# Designing a minibinder around an aromatic ring of rhodocoxin

A phenylalanine sits at the end of a short, acidic helix in rhodocoxin, a protein from Actinomycetes. Our starting design, a helical minibinder of 74 residues, meets this ring with its first two helices.

Target sequence: MPKITYIAVDATETVLDLPVGTSLMRGALTNDVDGIVGQCGGFAQCATCHVYVDPEDLDRLAPMEEEEDGMLDFTVCARADNSRLGCQVKVTDALDGLVVRLPESQA

Starting binder sequence: QNVYRRIIARLAQELWMRRGDPAVRRVLRRIRRLLRENPEAPRRVAREVLRILREHGMYEEAERLRRAVEAALQ

In silico complex, binder last:
């Protein structure tokens, strides 16, 4: 299973083995990782699963869809070039070792 | 975290739930443009958002935004 690293604001690292096809949001929620809320259940209808993808890993991700791009302007923490919605990033074998950082707050 | 940005973001997220309405989509586009063009002036953006909401007849939303901004000044 691919390994995904979530880094909290306080620098706490959580490394999870996630099944292919699981979203970063679902992986975090299922494993009780603090800092992701996911009120929309993964449909990109809310901004509470915001993550900052490690810049070294950014090119590994599929391009974001229009709805994700629109919602990222309304996250509580500022959008950056490496921002994604965790519900829209699905784990693949190609993403083994992916690192994401959690914003200070989601709401 | 700038309190005015948080207030604007919460309003925009609420409107996003109603984005099937073309009028709401137009308001959201204007808010997004203001945030992108004025990253260091969120209080001014909030004032412009109030005007946009009133222009589109969204008076309850405008009043909630106004009260939130006023509370943040205290």
């Amino acid at each position: 299973m691919p390994k995904i690293t979530y880094i909290a604001v306080d620098a706490t690292e959580t490394v999870l083995d996630l099944p292919v096809g699981t979203s970063l949001m679902r992986g975090a929620l299922t494993n009780d990782v603090d800092g992701i809320v996911g009120q929309c259940g993964g449909f990109a209808q809310c901004a509470t699963c915001h993550v900052y993808v490690d810049p070294e890993d950014l090119d590994r991700l599929a391009p974001m869809e229009e709805e994700e791009d629109g919602m990222l302007d309304f996250t509580v923490c500022a959008r950056a070039d490496n921002s994604r919605l965790g519900c829209q990033v699905k784990v693949t074998d190609a993403l083994d070792g992916l690192v994401v950082r959690l914003p200070e707050s989601q709401a | 975290q700038n309190v005015y940005r948080r207030i604007i973001a919460r309003l925009a997220q609420e409107l996003w739930m109603r984005r099937g309405d073309p009028a709401v989509r137009r308001v959201l586009r204007r808010i997004r443009r203001l945030l992108r063009e004025n990253p260091e002036a969120p209080r001014r953006v909030a004032r412009e958002v109030l005007r946009i909401l009133r222009e589109h007849g969204m008076y309850e939303e405008a009043e909630r935004l106004r009260r939130a901004v006023e509370a943040a000044l205290q």

The ring is the target's Phe74. Nothing here was measured: the structures are computed, and each effect is judged from the predicted interface. Every variant is compared with the best design so far, the template, and all replacements are in the binder.

## 1. R5Q, R19N and L35I

Binder Arg5 hydrogen-bonds to the backbone of target Thr75, Arg19 reaches from a loop to pair with target Glu67, and Leu35 rests against the ring. What happens with R5Q, R19N and L35I?

The variant ranks worse and has no reliable placement on the target. Shorter, neutral amides may fail to do the arginines' work, but three simultaneous replacements leave the cause open.

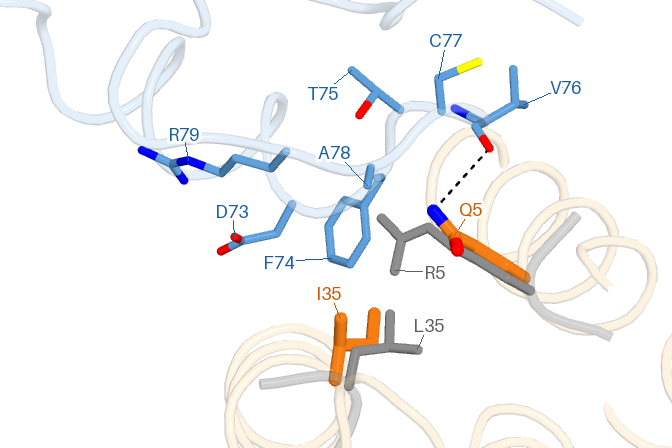
R5Q and L35I near target Phe74 and Thr75, with old side chains gray, new ones orange and target residues blue. Each close-up shows one of several predicted models, with close polar atoms joined by dashes; the text follows the consensus of the predictions, so the two can differ.

## 2. L28F, I31F and R32K

In binder helix 2, Leu28, Ile31 and Arg32 all touch target Phe74, and Arg32 also forms a salt bridge with target Asp73. How do L28F, I31F and R32K fare?

Predicted affinity is far lower, and the docking becomes uncertain. Lysine keeps the charge, so crowding by the two added rings is a plausible explanation.

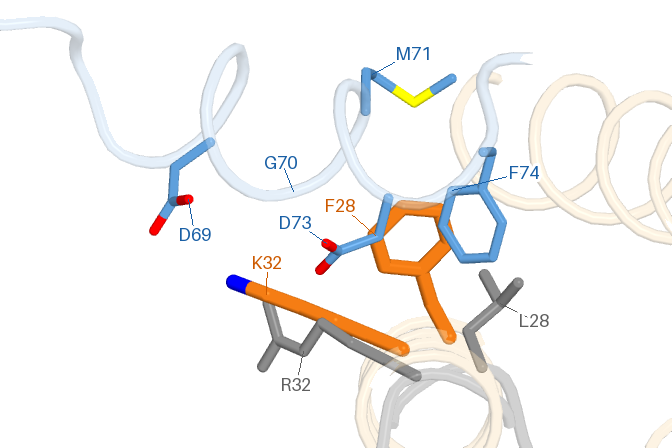
R32K and L28F beside target Asp73 and Phe74.

## 3. R5Q, A9E and R36Y

Binder Arg5 bonds to the target's Thr75 backbone and Ala9 lies against its Val76. Arg36 pairs with target Asp73 but is also near the like-charged Arg79. What should we expect from R5Q, A9E and R36Y?

The set is predicted to be strongly deleterious, leaving no trustworthy complex to inspect. It removes two positive charges and adds a negative one, which probably suits this acidic surface poorly.

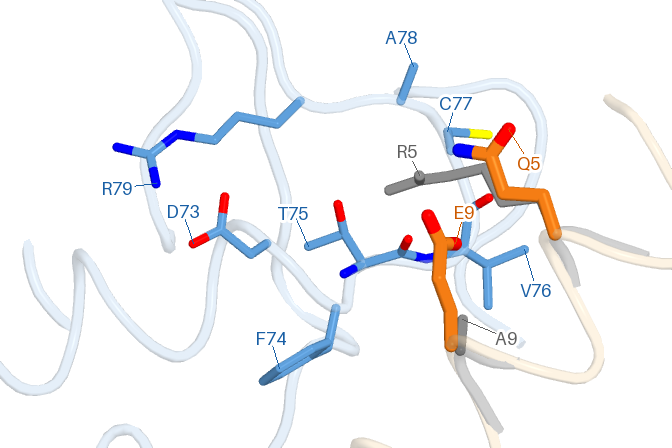
R5Q and A9E, laid onto the template's pose, near target Thr75 and Val76.

## 4. A12K, R32E and L35M

Binder Ala12, Arg32 and Leu35 flank the ring, with Arg32 also bridging to target Asp73. Where do A12K, R32E and L35M take us?

This variant is far inferior by the score, and its position is unresolved. Glutamate could repel Asp73, and lysine may not fit where a methyl group sat.

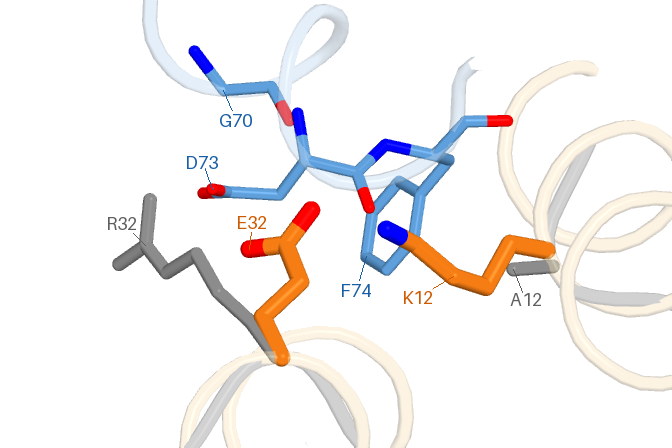
R32E and A12K, laid onto the template's pose, near target Asp73 and Phe74.

## 5. Q1P

Gln1, at the binder's amino terminus, has no consistent contact with the target. What does Q1P do?

It ranks far better and becomes the template. Pro1 lies against target Cys77 and Glu104. Its compact, rigid ring probably turns a loose chain end into an additional packing surface.

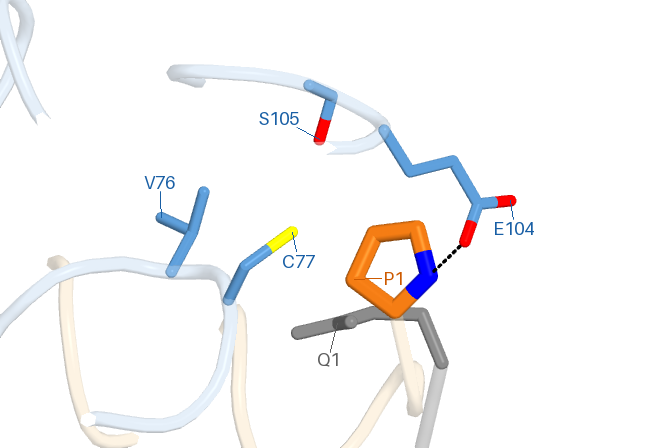
Q1P with target Val76, Cys77 and Glu104.

## 6. A9S

Ala9, in binder helix 1, touches target Val76. How does A9S, the addition of one hydroxyl, affect the design?

Predicted affinity is lower, so the template stays. Ser9 keeps the Val76 contact and bonds to the target's Thr75 backbone, but binder Arg6 loses a hydrogen bond to the backbone of target Ala107. A local gain may be offset elsewhere.

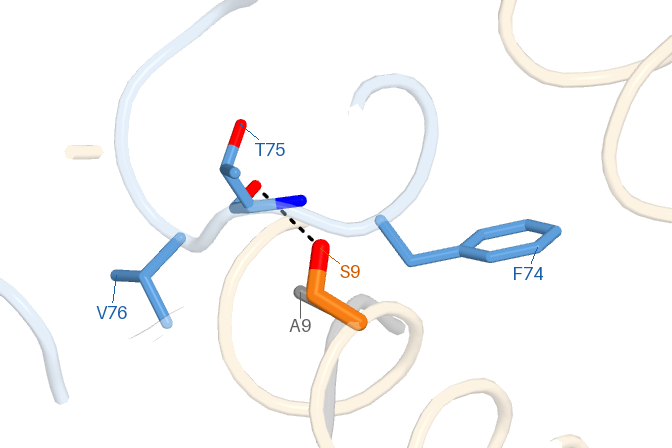
A9S beside target Phe74, Thr75 and Val76.

## 7. Q13N, R32Y and L35N

Binder Gln13 touches target Ala47 and bonds to the Phe74 backbone. Arg32 lies against target Asp73 and Phe74, and Leu35 against the ring. What follows from Q13N, R32Y and L35N?

The variant ranks far worse, with no dependable binding geometry. Asparagine may be too short at 13 and too polar at 35, while tyrosine gives up a charge that complements the target.

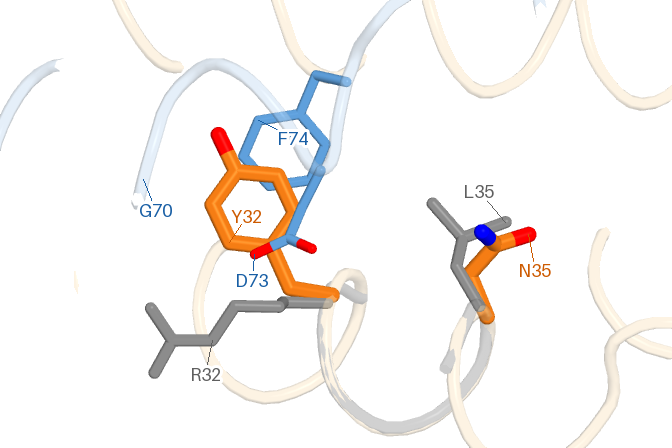
R32Y and L35N, laid onto the template's pose, near target Asp73 and Phe74.

## 8. A9S, M58F and R64E

Binder Ala9 touches target Val76, whereas Met58 in a loop and Arg64 in helix 4 make no lasting target contact. What comes of combining A9S, M58F and R64E?

The combination is predicted to be neutral and is not kept. Ser9 again touches Val76 and bonds to the Thr75 backbone, and the other two remain out of contact. Their contacts do not explain why this differs from A9S alone.

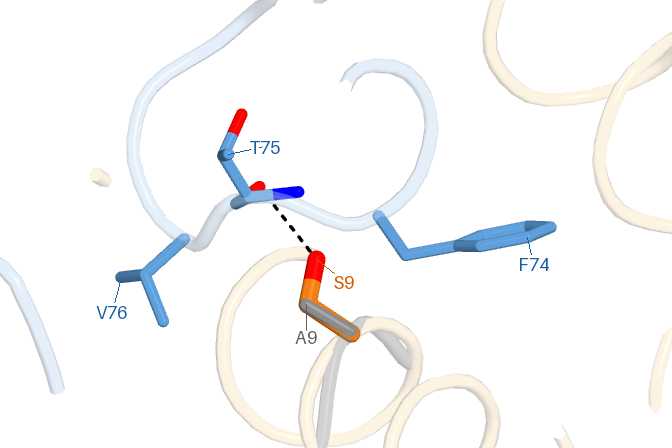
A9S with target Thr75 and Val76.

## 9. I31V, L35E and R36S

Binder Ile31 and Leu35 cover part of the ring, and Arg36 pairs with target Asp73. How does helix 2 respond to I31V, L35E and R36S?

Predicted affinity falls sharply, and no convincing pose emerges. The likely costs are a thinner hydrophobic lining, a carboxylate beside the ring and a missing salt bridge.

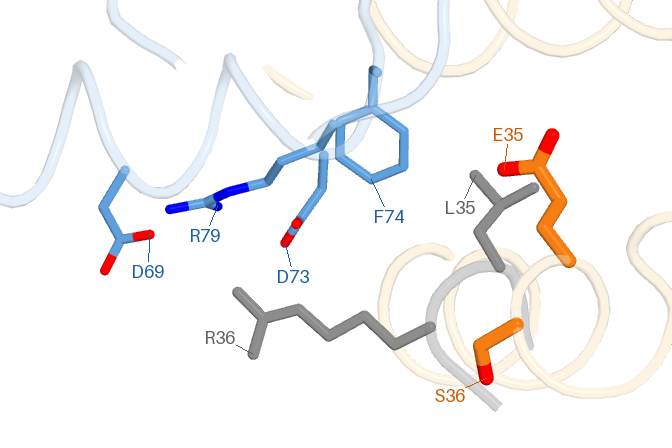
R36S and L35E near target Asp73, Phe74 and Arg79.

## 10. E14R

Glu14 belongs to binder helix 1 but does not regularly touch the target. What does reversing its charge with E14R do?

The ranking is about the same, and the template is unchanged. Arg14 finds no steady partner either, which suggests that positive charge needs suitable placement to help.

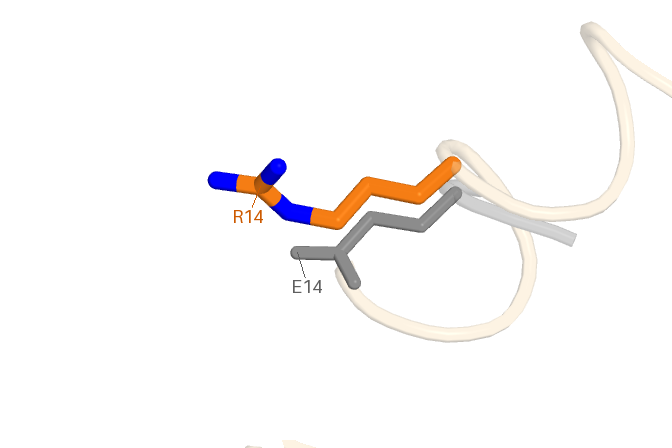
E14R, with no target residue close enough to be drawn.

## 11. R6Y

Binder Arg6 lies against the target's last residue, Ala107, and bonds to its backbone. How does R6Y compare?

It is inferior by the score. Tyr6 touches target Val76 and Ala107, but the hydrogen bond is gone. The added packing apparently does not make up for arginine's charge and flexible reach.

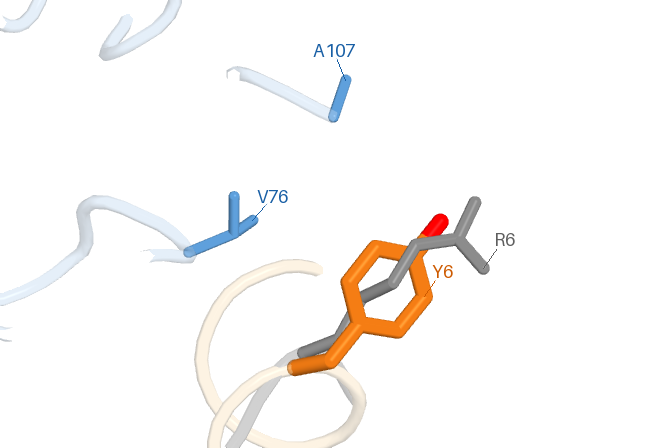
R6Y beside target Val76 and Ala107.

## 12. A9S, R10E and A41P

Binder Ala9 rests on target Val76, Arg10 only grazes Ala107, and Ala41 lies in a loop without steady target contact. What is the effect of A9S, R10E and A41P?

The set is predicted to be beneficial, and all three enter the template. Ser9 touches target Phe74 and Val76 and bonds to the Thr75 backbone. Glu10 still only grazes Ala107, and Pro41 stays clear. Binder Arg5 gains contact with target Cys77, while Arg6 loses its hold on Ala107.

Helix 1 may be seated a little differently. Since serine has now accompanied a loss, a tie and a gain, we cannot credit it alone.

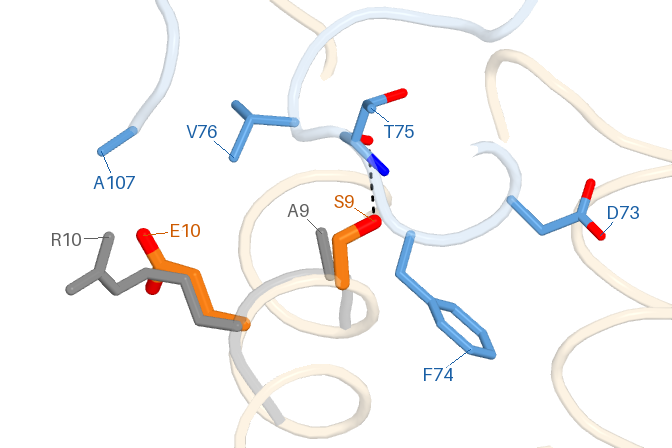
A9S and R10E near target Phe74, Thr75, Val76 and Ala107.

## 13. A12Q

The methyl group of binder Ala12 touches target Phe74. What happens with A12Q?

The variant ranks far worse and cannot be placed with confidence. This single replacement suggests there is little room for a long polar side chain beside the ring, consistent with the earlier variant containing Lys12.

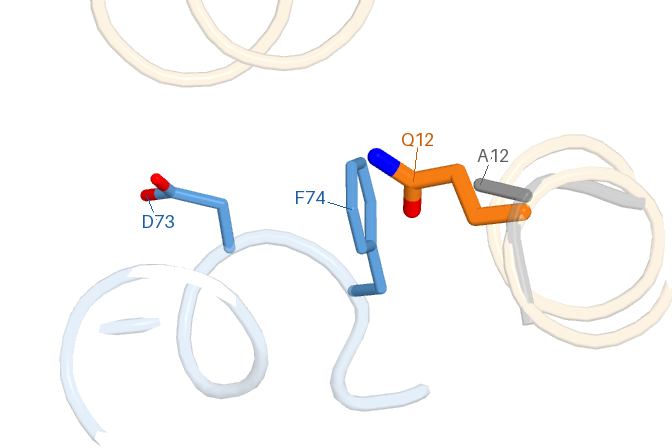
A12Q, laid onto the template's pose, near target Asp73 and Phe74.

## 14. P1R

Binder Pro1 lies against target Glu104. How does P1R fare beside that acid?

Predicted affinity is lower, so proline stays. Arg1 touches Glu104 but forms no salt bridge. Proline's rigidity may be the advantage, as it may have been over glutamine.

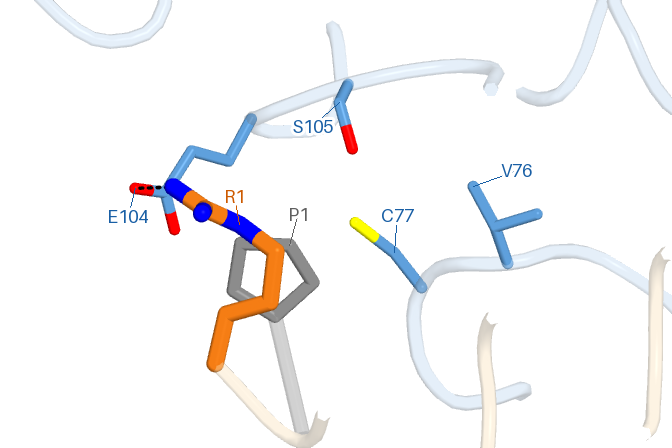
P1R with target Val76, Cys77 and Glu104.

## 15. Q13T, R32S and R36F

Binder Gln13 touches target Ala47 and bonds to the Phe74 backbone. In this template, Arg32 touches the ring and pairs with target Glu66, Asp69 and Asp73, and Arg36 pairs with the latter two. Both are near target Arg79. What do Q13T, R32S and R36F bring?

They are predicted to be strongly deleterious. Thr13 merely brushes Phe74, Ser32 touches Asp73 and Phe74 without salt bridges, and Phe36 has no steady contact. Binder Ser9 also leaves the ring. New contacts from Pro1 to target Val76 and from Arg19 to target Gln45 seem too little to cover these losses.

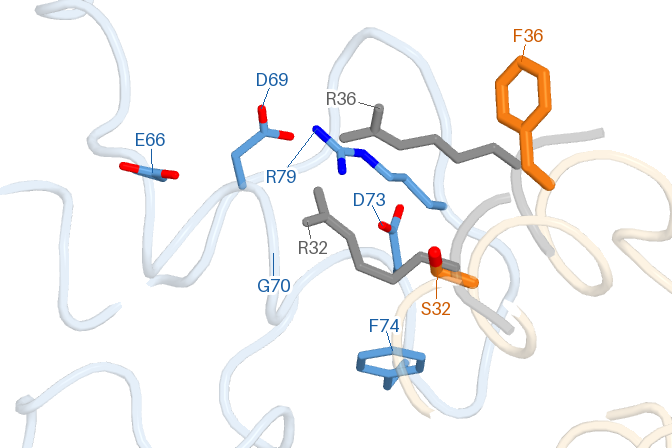
R32S and R36F facing target Glu66, Asp69, Asp73 and Phe74.

## 16. S9I, R32H and R36Y

Binder Ser9 touches target Phe74 and Val76 and bonds to the Thr75 backbone, while Arg32 and Arg36 pair with the acidic helix. How do S9I, R32H and R36Y rank?

Far worse than the template. Ile9 lies against all three of serine's partners but loses the hydrogen bond. His32 still touches Asp73 and Phe74, Tyr36 loses contact, and the binder's first few residues exchange partners. The vanished salt bridges, a loss shared with the previous variant, are a likely cause.

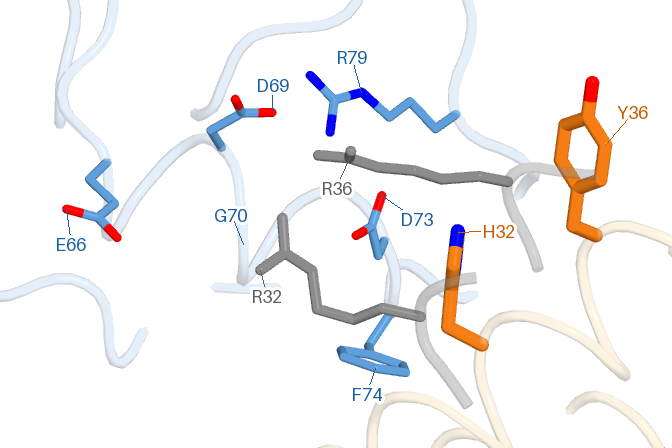
R32H and R36Y facing target Glu66, Asp69, Asp73 and Phe74.

## 17. R43E, L53F and M58F

Arg43 and Leu53 in binder helix 3, and Met58 in the following loop, have no steady target contact. What do R43E, L53F and M58F do?

The variant is superior by the score, and all three are kept. None gains a steady contact, although binder Arg6 recovers its bond to the target's Ala107 backbone. An indirect effect through the binder's fold is possible, but the contacts do not identify a cause.

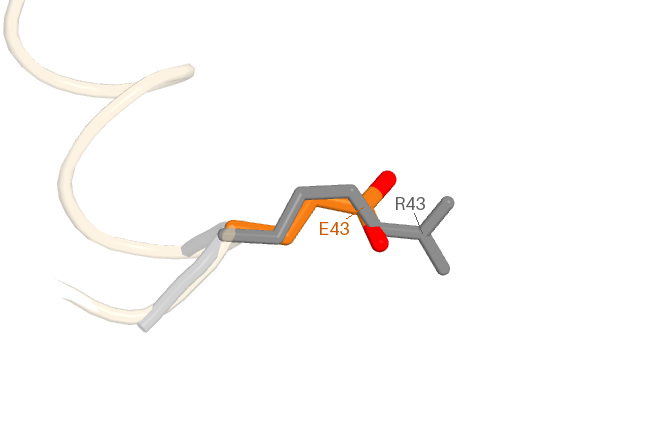
R43E, with no target residue close enough to be drawn.

## What the predictions favor

The best design carries Q1P, A9S, R10E, A41P, R43E, L53F and M58F. It ranks far better than the start and has a confidently predicted interface.

Final binder sequence: PNVYRRIISELAQELWMRRGDPAVRRVLRRIRRLLRENPEPPERVAREVLRIFREHGFYEEAERLRRAVEAALQ

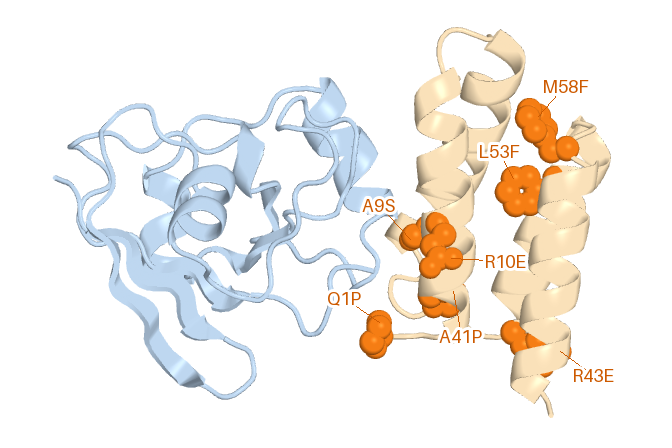
The final complex, with the target pale blue, the binder pale orange and side chains that differ from the start as orange spheres.

The predictions favor a close, largely nonpolar enclosure for target Phe74. The binder supplies a small Ala12, aliphatic Leu28 and Leu35, and Trp16, which also spans target Gln45, Glu67, Gly70 and Met71 but was never replaced.

Beside the ring, they favor arginines at binder positions 32 and 36, paired with target Asp69 and Asp73 despite the nearby Arg79. Every variant replacing either ranked far worse, though always with other replacements present.

Along the target's exposed backbone, the favored side chains make hydrogen bonds: Arg5 to Asp73, Thr75 and Cys77, Arg6 to Ala107, and Gln13 to Phe74. Ser9 joins them, but its value depends on context. A compact proline is favored at position 1, against target Val76 and Glu104.

The changes to avoid, on these predictions, are long polar side chains at 12, tyrosine at 6, arginine at 1, and combinations that crowd the ring, make its lining polar or remove the arginines facing the acidic helix.